# Mutating a minibinder against a carbohydrate kinase PfkB domain-containing protein

The target is a carbohydrate kinase PfkB domain-containing protein.

Target sequence: MKVLLIGDSCTDKYVYGDARRLSPEAPVPVLESQRTETSRGMTWNVFNNLIAFGVETYMMTNPEDIFKTRYIDEKSNQQILRVDDEPDIEPMSYELPDGKFDAMVISDYNKGFLTQERIFQLVDWFDGPVFVDTKKTTIPGSAYVKINEVEYRKITHYNPETLIITKGGKGAEYKGELYPAEKVNVYDVVGAGDTFLAALTFGYLHYGKVEEAIPLANKAAAIAVSHTGTYVLQEEDVTKILR

Starting binder: MVGNMYIPVSKKEKAKEVLESLKKKYPDAKVDSDISEDDLKKKFLVEIELDGNGKVISALAYPKDR

Computed backbone of the complex, before any changes:
């Protein structure tokens, strides 16, 4: 299985330290920095989960660095500040790579790498299944589009044959049918949508039908939300999902 | 600079083949490798920089978890 993945990317930074004392300059804590952790975010989360399923994934993304830096008191695990560094992102303007891909995946966080016009061009150009997760309110009718209930309320037109609506703990809806999710202890929903998108893409390529891919994607998302932070599926998780 | 492309490879030999193919197609591109002959890692990335016309400017192969 070989997939072309296109989307916005960022770097998540976590600065841990000791915030026990107040500043003499202002009524704010002083963080004595002790360590920094970084991870690749946004489209990288979709990339890593596709790789976990064994999907050969070519990823295209913005070269500009988007940073989200969180400053955290280590003892309390309390976030005290987040600084967002979001430069202007130049839109994707080049031709797609040569080669055969079994699917295309578009992961659009609306950060500037993908314009509305470019998304429609990509979907029209690609000969095969396309899976789109987008923050935009005009969606392509010839691709499988995965959105949540909040995003669904914002769209005006859609193709009922290709729209998948994620409903959190309830699961997902496709063509008016509810595909229920397993009940799990929810620790963190961050990245669950990316895990769902990756698993949906894999499941479609594996089974040949979206109807069979959605239960697999529900299982994958349930695992992701049962862990803290942005969780990437492990080999043992994929084995359990495929049972 | 208009975009980055990442190609996963599972073998050092495949990464070398990808770099050689890119150098043939784009002779002016900077092509390099941070993969040692003794590297025991199983996962590698080829990071490719593209210009506004989709031409390859540079390519670098390295272990995914570096």
């Amino acid at each position: 299985m070989k997939v072309l993945l296109i989307g916005d990317s960022c770097t998540d930074k976590y600065v841990y330290g000791d915030a026990r004392r107040l500043s003499p300059e202002a009524p704010v804590p002083v963080l004595e920095s002790q360590r920094t952790e970084t991870s690749r975010g946004m489209t990288w989360n979709v990339f890593n989960n596709l790789i976990a399923f064994g999907v050969e994934t070519y990823m295209m993304t913005n070269p500009e660095d988007i940073f989200k830096t969180r400053y955290i008191d280590e003892k309390s695990n309390q976030q005290i500040l987040r600084v967002d560094d979001e430069p202007d992102i130049e839109p994707m303007s080049y031709e797609l790579p040569d080669g055969k891909f079994d699917a295309m995946v578009i992961s659009d966080y609306n950060k500037g790498f993908l314009t509305q016009e470019r998304i429609f061009q990509l979907v029209d150009w690609f000969d095969g299944p396309v899976f789109v997760d987008t923050k935009k309110t005009t969606i392509p009718g010839s691709a499988y589009v995965k959105i949540n209930e909040v995003e669904y309320r914002k769209i005006t037109h859609y193709n009922p044959e290709t729209l998948i609506i994620t409903k959190g703990g309830k699961g997902a809806e496709y063509k008016g049918e509810l595909y229920p999710a397993e009940k799990v202890n929810v620790y963190d929903v961050v990245g669950a949508g990316d895990t769902f998108l990756a698993a949906l893409t894999f499941g479609y390529l594996h089974y040949g039908k979206v109807e069979e891919a959605i239960p697999l994607a529900n299982k994958a998302a349930a695992i992701a939300v049962s862990h803290t932070g942005t969780y990437v599926l492990q080999e043992e998780d994929v084995t359990k999902i495929l049972r | 600079m208009v975009g980055n492309m990442y190609i996963p490879v599972s073998k050092k030999e495949k990464a070398k083949e990808v770099l050689e193919s890119l150098k043939k197609k784009y002779p002016d591109a900077k092509v390099d490798s941070d993969i040692s002959e003794d590297d025991l890692k199983k996962k590698f990335l080829v990071e490719i920089e593209l210009d506004g016309n989709g031409k390859v400017i540079s390519a670098l192969a390295y272990p995914k978890d570096r």

All structures and outcomes here are computed predictions, and none has been checked by experiment.

## Trial 1

Mutating the binder's isoleucine 7 to tryptophan is predicted to diminish binding. Ile7 sits on the binder's first strand and rests against target Tyr58. With tryptophan there, the complex cannot be modelled reliably, perhaps because the indole is too large for the space. The starting sequence remains the best design so far.

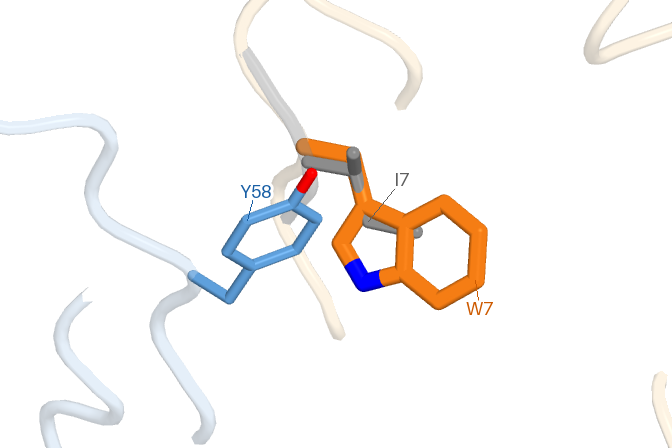
Isoleucine 7 to tryptophan beside target Tyr58, with the old side chain gray, the new one orange and target residues blue. Here and below, any dashes link polar atoms that lie close in one sampled model; the text counts only contacts that most of the models share.

## Trial 2

Tyrosine 6 to glutamine, together with aspartate 51 to proline, ranks far lower. Binder Tyr6 pairs its backbone with target Met59 and packs against target Trp44, Met59 and Thr61, while binder Asp51 is a loop residue with no lasting contact. The variant has no dependable placement. Losing the ring is a plausible cause, but proline could also distort the loop.

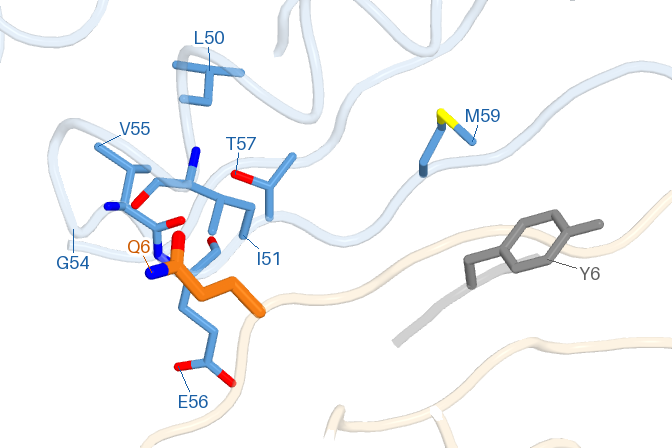
Tyrosine 6 to glutamine, overlaid on the earlier pose, with target Ile51, Thr57 and Met59.

## Trial 3

Changing both methionine 5 and tyrosine 6 to arginine is expected to hurt badly. Binder Met5 lies against target Met60 and Pro97, so the pair puts charges where two neighbors had made largely nonpolar contacts. Burying charge is costly, which may be why no convincing complex emerges, though the blame cannot be divided between them.

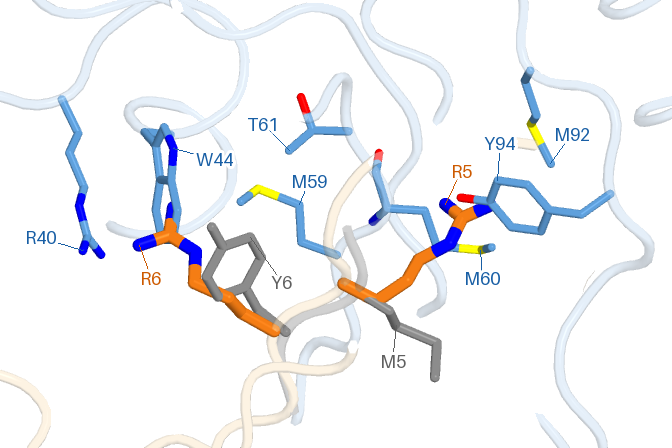
Methionine 5 and tyrosine 6 to arginine, overlaid on the earlier pose, with target Arg40, Trp44, Met59 and Met60.

## Trial 4

Glycine 54 to phenylalanine is predicted to be deleterious. This binder loop residue has no stable contact with the target, yet the variant's position becomes uncertain. The contacts offer no explanation; the loop may need glycine's flexibility or lack room for a ring.

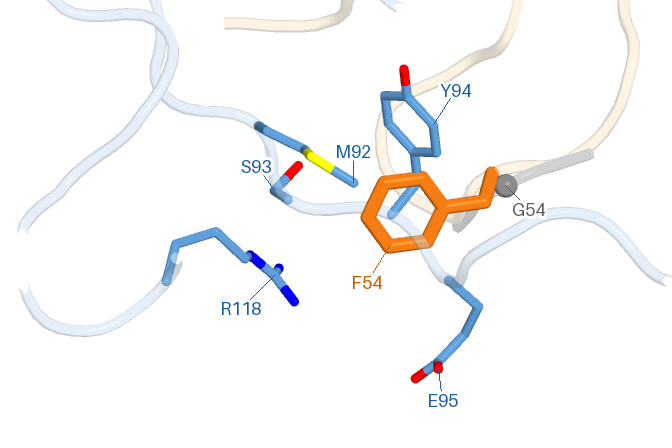
Glycine 54 to phenylalanine, overlaid on the earlier pose, with target Met92, Ser93, Tyr94 and Glu95.

## Trial 5

The combination of glycine 3 to lysine and asparagine 4 to isoleucine ranks much lower. Binder Gly3 only grazes target Thr61, Pro63 and Phe113, while binder Asn4 pairs its backbone with Thr61 and leans on Pro63. The variant cannot be placed with confidence. A long, charged residue may fit poorly near Phe113, but either mutation could be responsible.

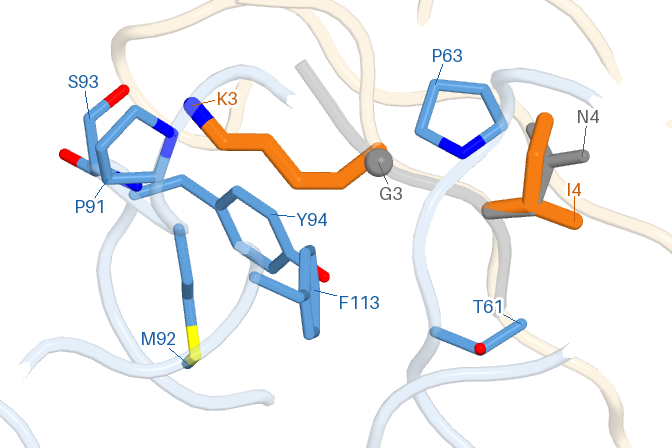
Glycine 3 to lysine and asparagine 4 to isoleucine, overlaid on the earlier pose, with target Thr61, Pro63 and Phe113.

## Trial 6

On its own, glycine 3 to arginine is expected to hurt. Glycine's light contacts give way to an unreliable model of the complex. Together with the lysine variant, this suggests that the space by target Thr61, Pro63 and Phe113 does not suit a long, positive side chain.

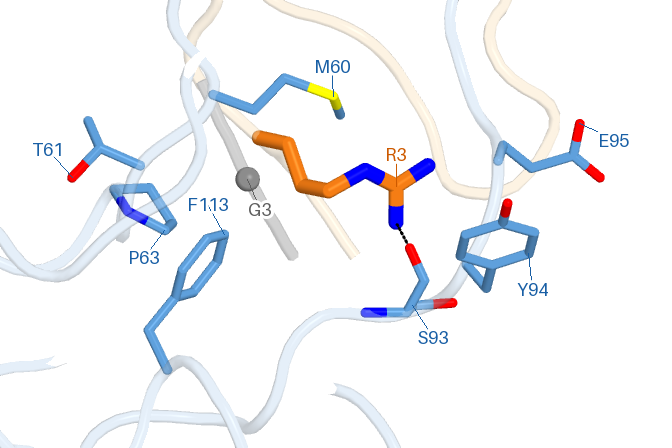
Glycine 3 to arginine, with target Met60, Thr61, Pro63, Ser93 and Phe113.

## Trial 7

Tyrosine 6 to lysine is predicted to diminish binding sharply, and again no trustworthy pose is found. This time the loss belongs to binder position 6 alone. A flexible chain ending in a charge is probably a poor substitute for a flat ring against target Trp44 and Met59.

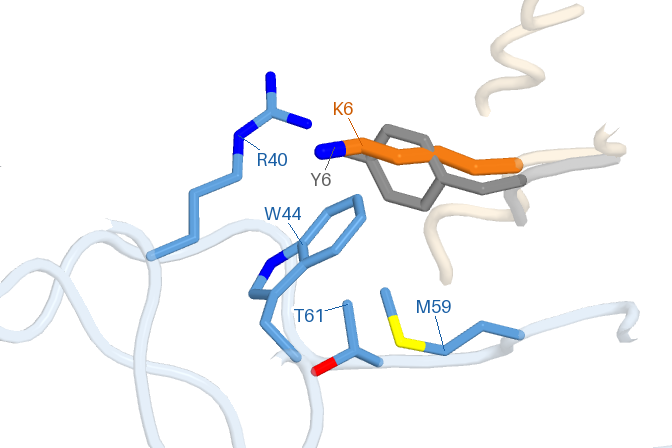
Tyrosine 6 to lysine, overlaid on the earlier pose, with target Arg40, Trp44, Met59 and Thr61.

## Trial 8

Replacing asparagine 4 and methionine 5 with leucines is predicted to boost binding. Binder Leu4 keeps the backbone hydrogen bond to target Thr61 and the packing on Pro63. Binder Leu5 still touches target Pro97 but now meets Tyr58 instead of Met60. Leucine plausibly suits these nonpolar surfaces, although neither mutation can be credited separately. Both are kept in the new best design so far.

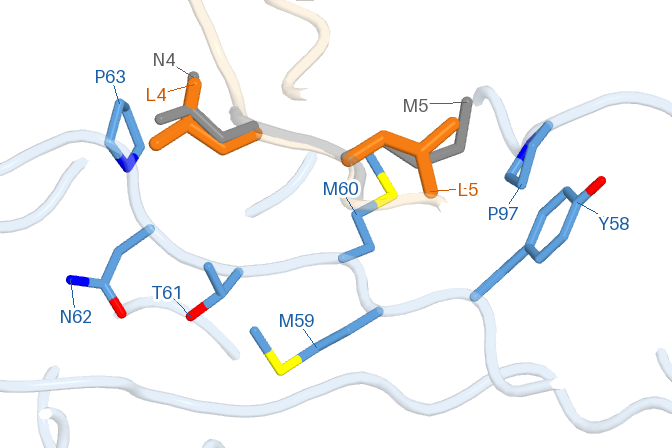
Asparagine 4 and methionine 5 to leucine, with target Tyr58, Met60, Thr61, Pro63 and Pro97.

## Trial 9

Tyrosine 6 to alanine ranks lower than the double-leucine design. Alanine keeps the backbone bond to target Met59 and still touches Trp44 and Met59, but no longer reaches Thr61. The binder shifts: its Val2 meets target Pro63 and its Glu47 forms a salt bridge with target Arg40, while the bridge from its Lys25 to target Asp98 breaks. Strand pairing thus survives without the ring, but the ring seems to fill space that a methyl group cannot. Tyr6 stays.

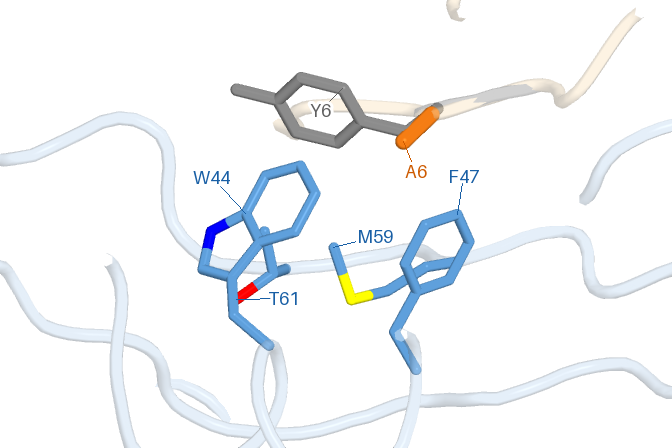
Tyrosine 6 to alanine, with target Trp44, Phe47, Met59 and Thr61.

## Trial 10

Lysine 43 to histidine with leucine 60 to phenylalanine is predicted to be neutral. Binder Lys43, in a loop, only brushes target Ile51, and histidine loses even that. Binder position 60, on the fourth strand, has no persistent target contact with either side chain. Little changes at the interface, and neither mutation is kept.

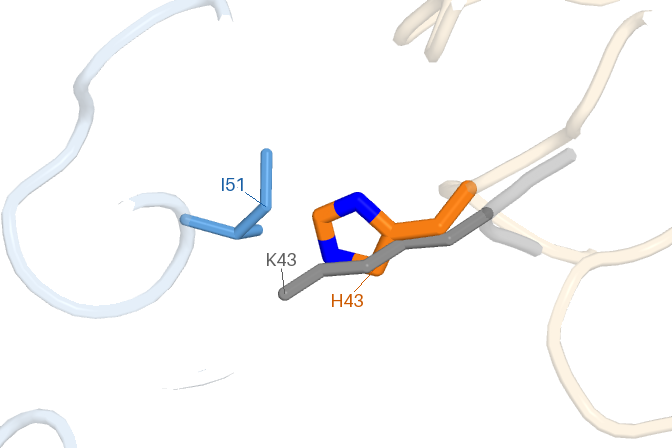
Lysine 43 to histidine near target Ile51.

## Trial 11

With glycine 3 changed to threonine, the design ranks far higher. Where glycine hardly engaged the target, Thr3 packs against target Met60 and Phe113 and hydrogen bonds to Ser93, including its backbone. Binder Leu4 also picks up target Asn62.

Threonine offers a methyl group for nonpolar neighbors and a hydroxyl for polar ones, on a short side chain that favors strands. That likely explains why it fits where lysine and arginine seem not to. Thr3 joins the two leucines in the best design so far.

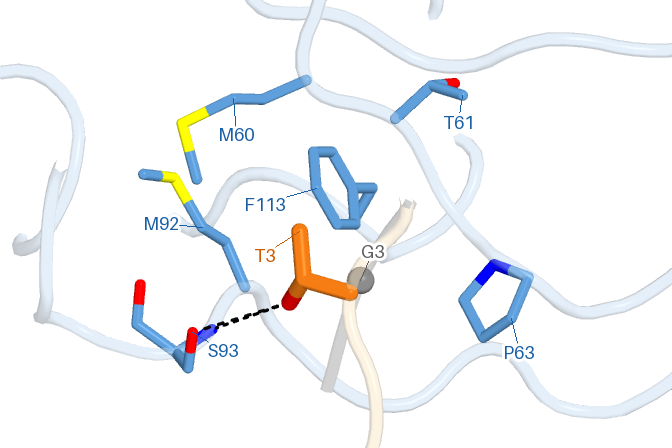
Glycine 3 to threonine, with target Met60, Thr61, Pro63, Ser93 and Phe113.

## Trial 12

Leucine 4 to histidine leaves the ranking about unchanged. His4 retains the backbone bond to target Thr61 and the packing on Pro63, but loses Asn62. Elsewhere, target Arg40 gains a salt bridge with binder Glu47 and an unfavorable positive neighbor in binder Arg66, and binder Pro8 leaves target Phe47. Asparagine, leucine and histidine all make the same core contacts, so position 4 appears fairly tolerant. Leu4 is retained.

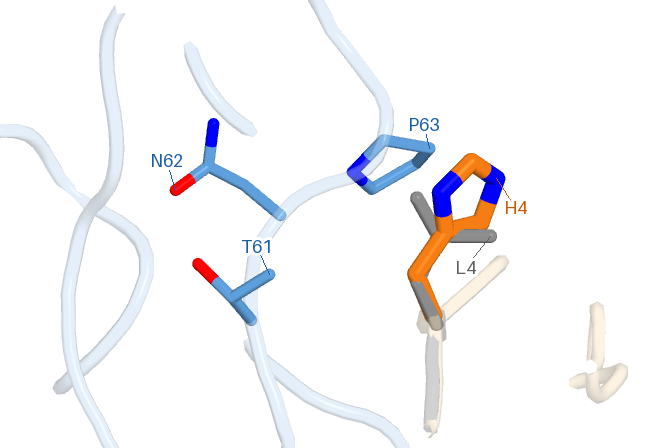
Leucine 4 to histidine, with target Thr61, Asn62 and Pro63.

## Trial 13

Valine 2 to glutamate is predicted to be beneficial. Binder Val2 packs on target Pro63, whereas Glu2 only skims Pro63, Pro91 and Phe113, and binder Leu4 loses its contact with target Asn62. With no new salt bridge or hydrogen bond, the contacts do not account for the gain. A charged residue may simply be more comfortable near the end of the chain. Glu2 is carried forward into the best design so far.

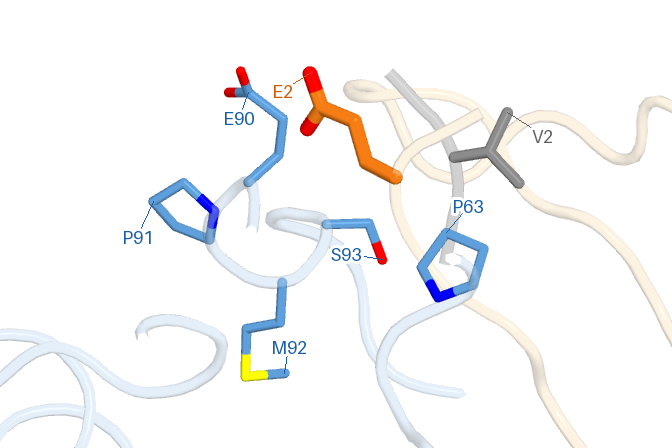
Valine 2 to glutamate, with target Pro63, Glu90, Pro91 and Ser93.

## Trial 14

Leucine 50 to tyrosine is expected to hurt considerably. Binder Leu50, on the third strand, makes only glancing contact with target Met60 and Ser93, and tyrosine makes no consistent contact at all. So small a loss hardly explains the drop. The larger ring may instead disturb the binder's own packing near the interface.

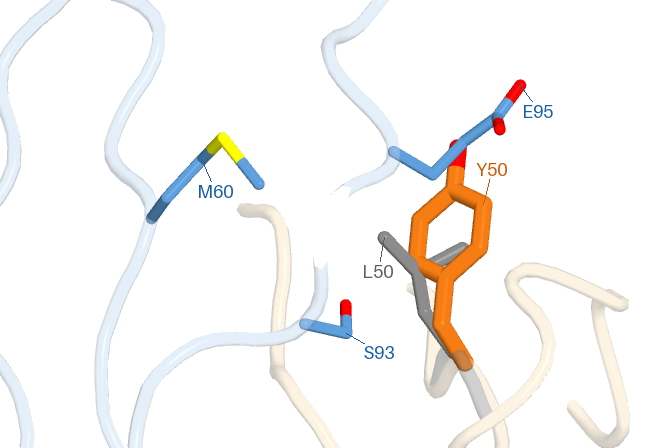
Leucine 50 to tyrosine, with target Met60, Ser93 and Glu95.

## Trial 15

Putting tryptophan in place of both leucine 5 and proline 8 is predicted to be strongly deleterious. Binder Trp5 keeps target Pro97 but trades Tyr58 for Met60. Binder Pro8 had packed on target Ile51, Thr57 and Tyr58; Trp8 spreads over target Phe47, Ile51, Gly54, Val55 and Glu56 and adds a backbone hydrogen bond to Thr57.

Meanwhile, binder Leu45 loses target Trp44, and binder Lys64 moves its packing from target Phe47 to Ile51. The added bulk may unsettle the fit along the target's helix despite the new contacts, though neither tryptophan is tested alone. Both are dropped.

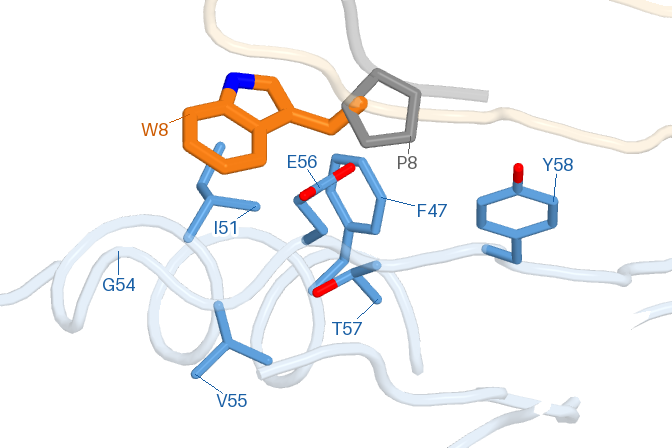
Proline 8 to tryptophan, with target Phe47, Ile51, Gly54, Val55, Glu56 and Thr57.

## Trial 16

Lysine 64 to tyrosine is expected to make little difference. In this binder loop, both residues pack on target Phe47 and hydrogen bond to Asn48. Tyrosine also reaches target Arg40 and Trp44, and binder Tyr62 gains packing on Arg40. The wider contact brings no clear predicted benefit, so Lys64 stays.

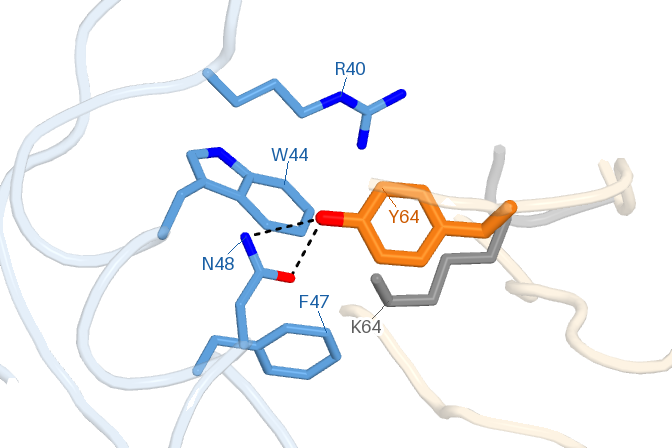
Lysine 64 to tyrosine, with target Arg40, Trp44, Phe47 and Asn48.

## The final design

The best design overall comes from trial 13 and combines Glu2, Thr3, Leu4 and Leu5. It ranks far higher than the start, and its interface is predicted with confidence.

Final binder: METLLYIPVSKKEKAKEVLESLKKKYPDAKVDSDISEDDLKKKFLVEIELDGNGKVISALAYPKDR

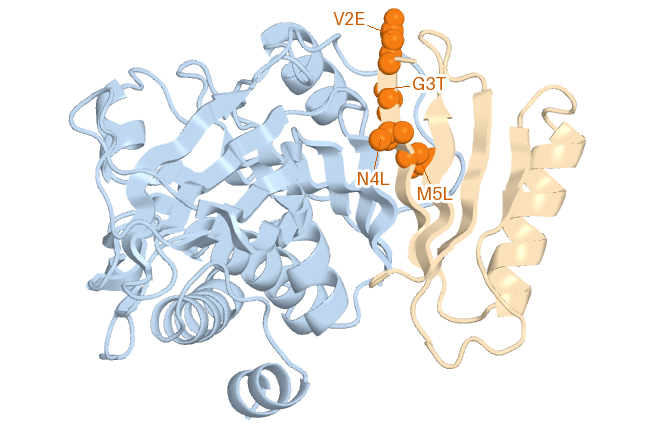
The whole final complex, with the target pale blue, the binder pale orange and the side chains that differ from the start as orange spheres.

## What this target wants from a binder

The predictions favor a binder strand that pairs with the target's strand, through backbone hydrogen bonds from binder positions 4 and 6 to target Thr61 and Met59. Position 6 does best with its tyrosine ring against target Trp44, Met59 and Thr61. Position 3 favors threonine, short and able both to pack on target Met60 and Phe113 and to bond with Ser93. Binder Leu5, Ile7 and Pro8 supply moderate-sized nonpolar groups around target Tyr58. Position 4 accepts leucine or histidine, and position 2 prefers glutamate to valine.

Around that strand in the final model, binder Leu45 covers target Trp44 and Phe47, and position 64, as lysine or tyrosine, engages target Phe47 and Asn48. Binder Lys25 forms a salt bridge with target Asp98, binder Gly52 pairs its backbone with target Tyr94, and binder Tyr62 hydrogen bonds to target Arg40.

The predictions argue against long, positive side chains at binder positions 3 and 6, against trimming Tyr6 to alanine, and against large rings at 7, 50 and 54, or at 5 and 8 together. They favor side chains that fit the available space, since extra contacts alone do not make a design rank higher.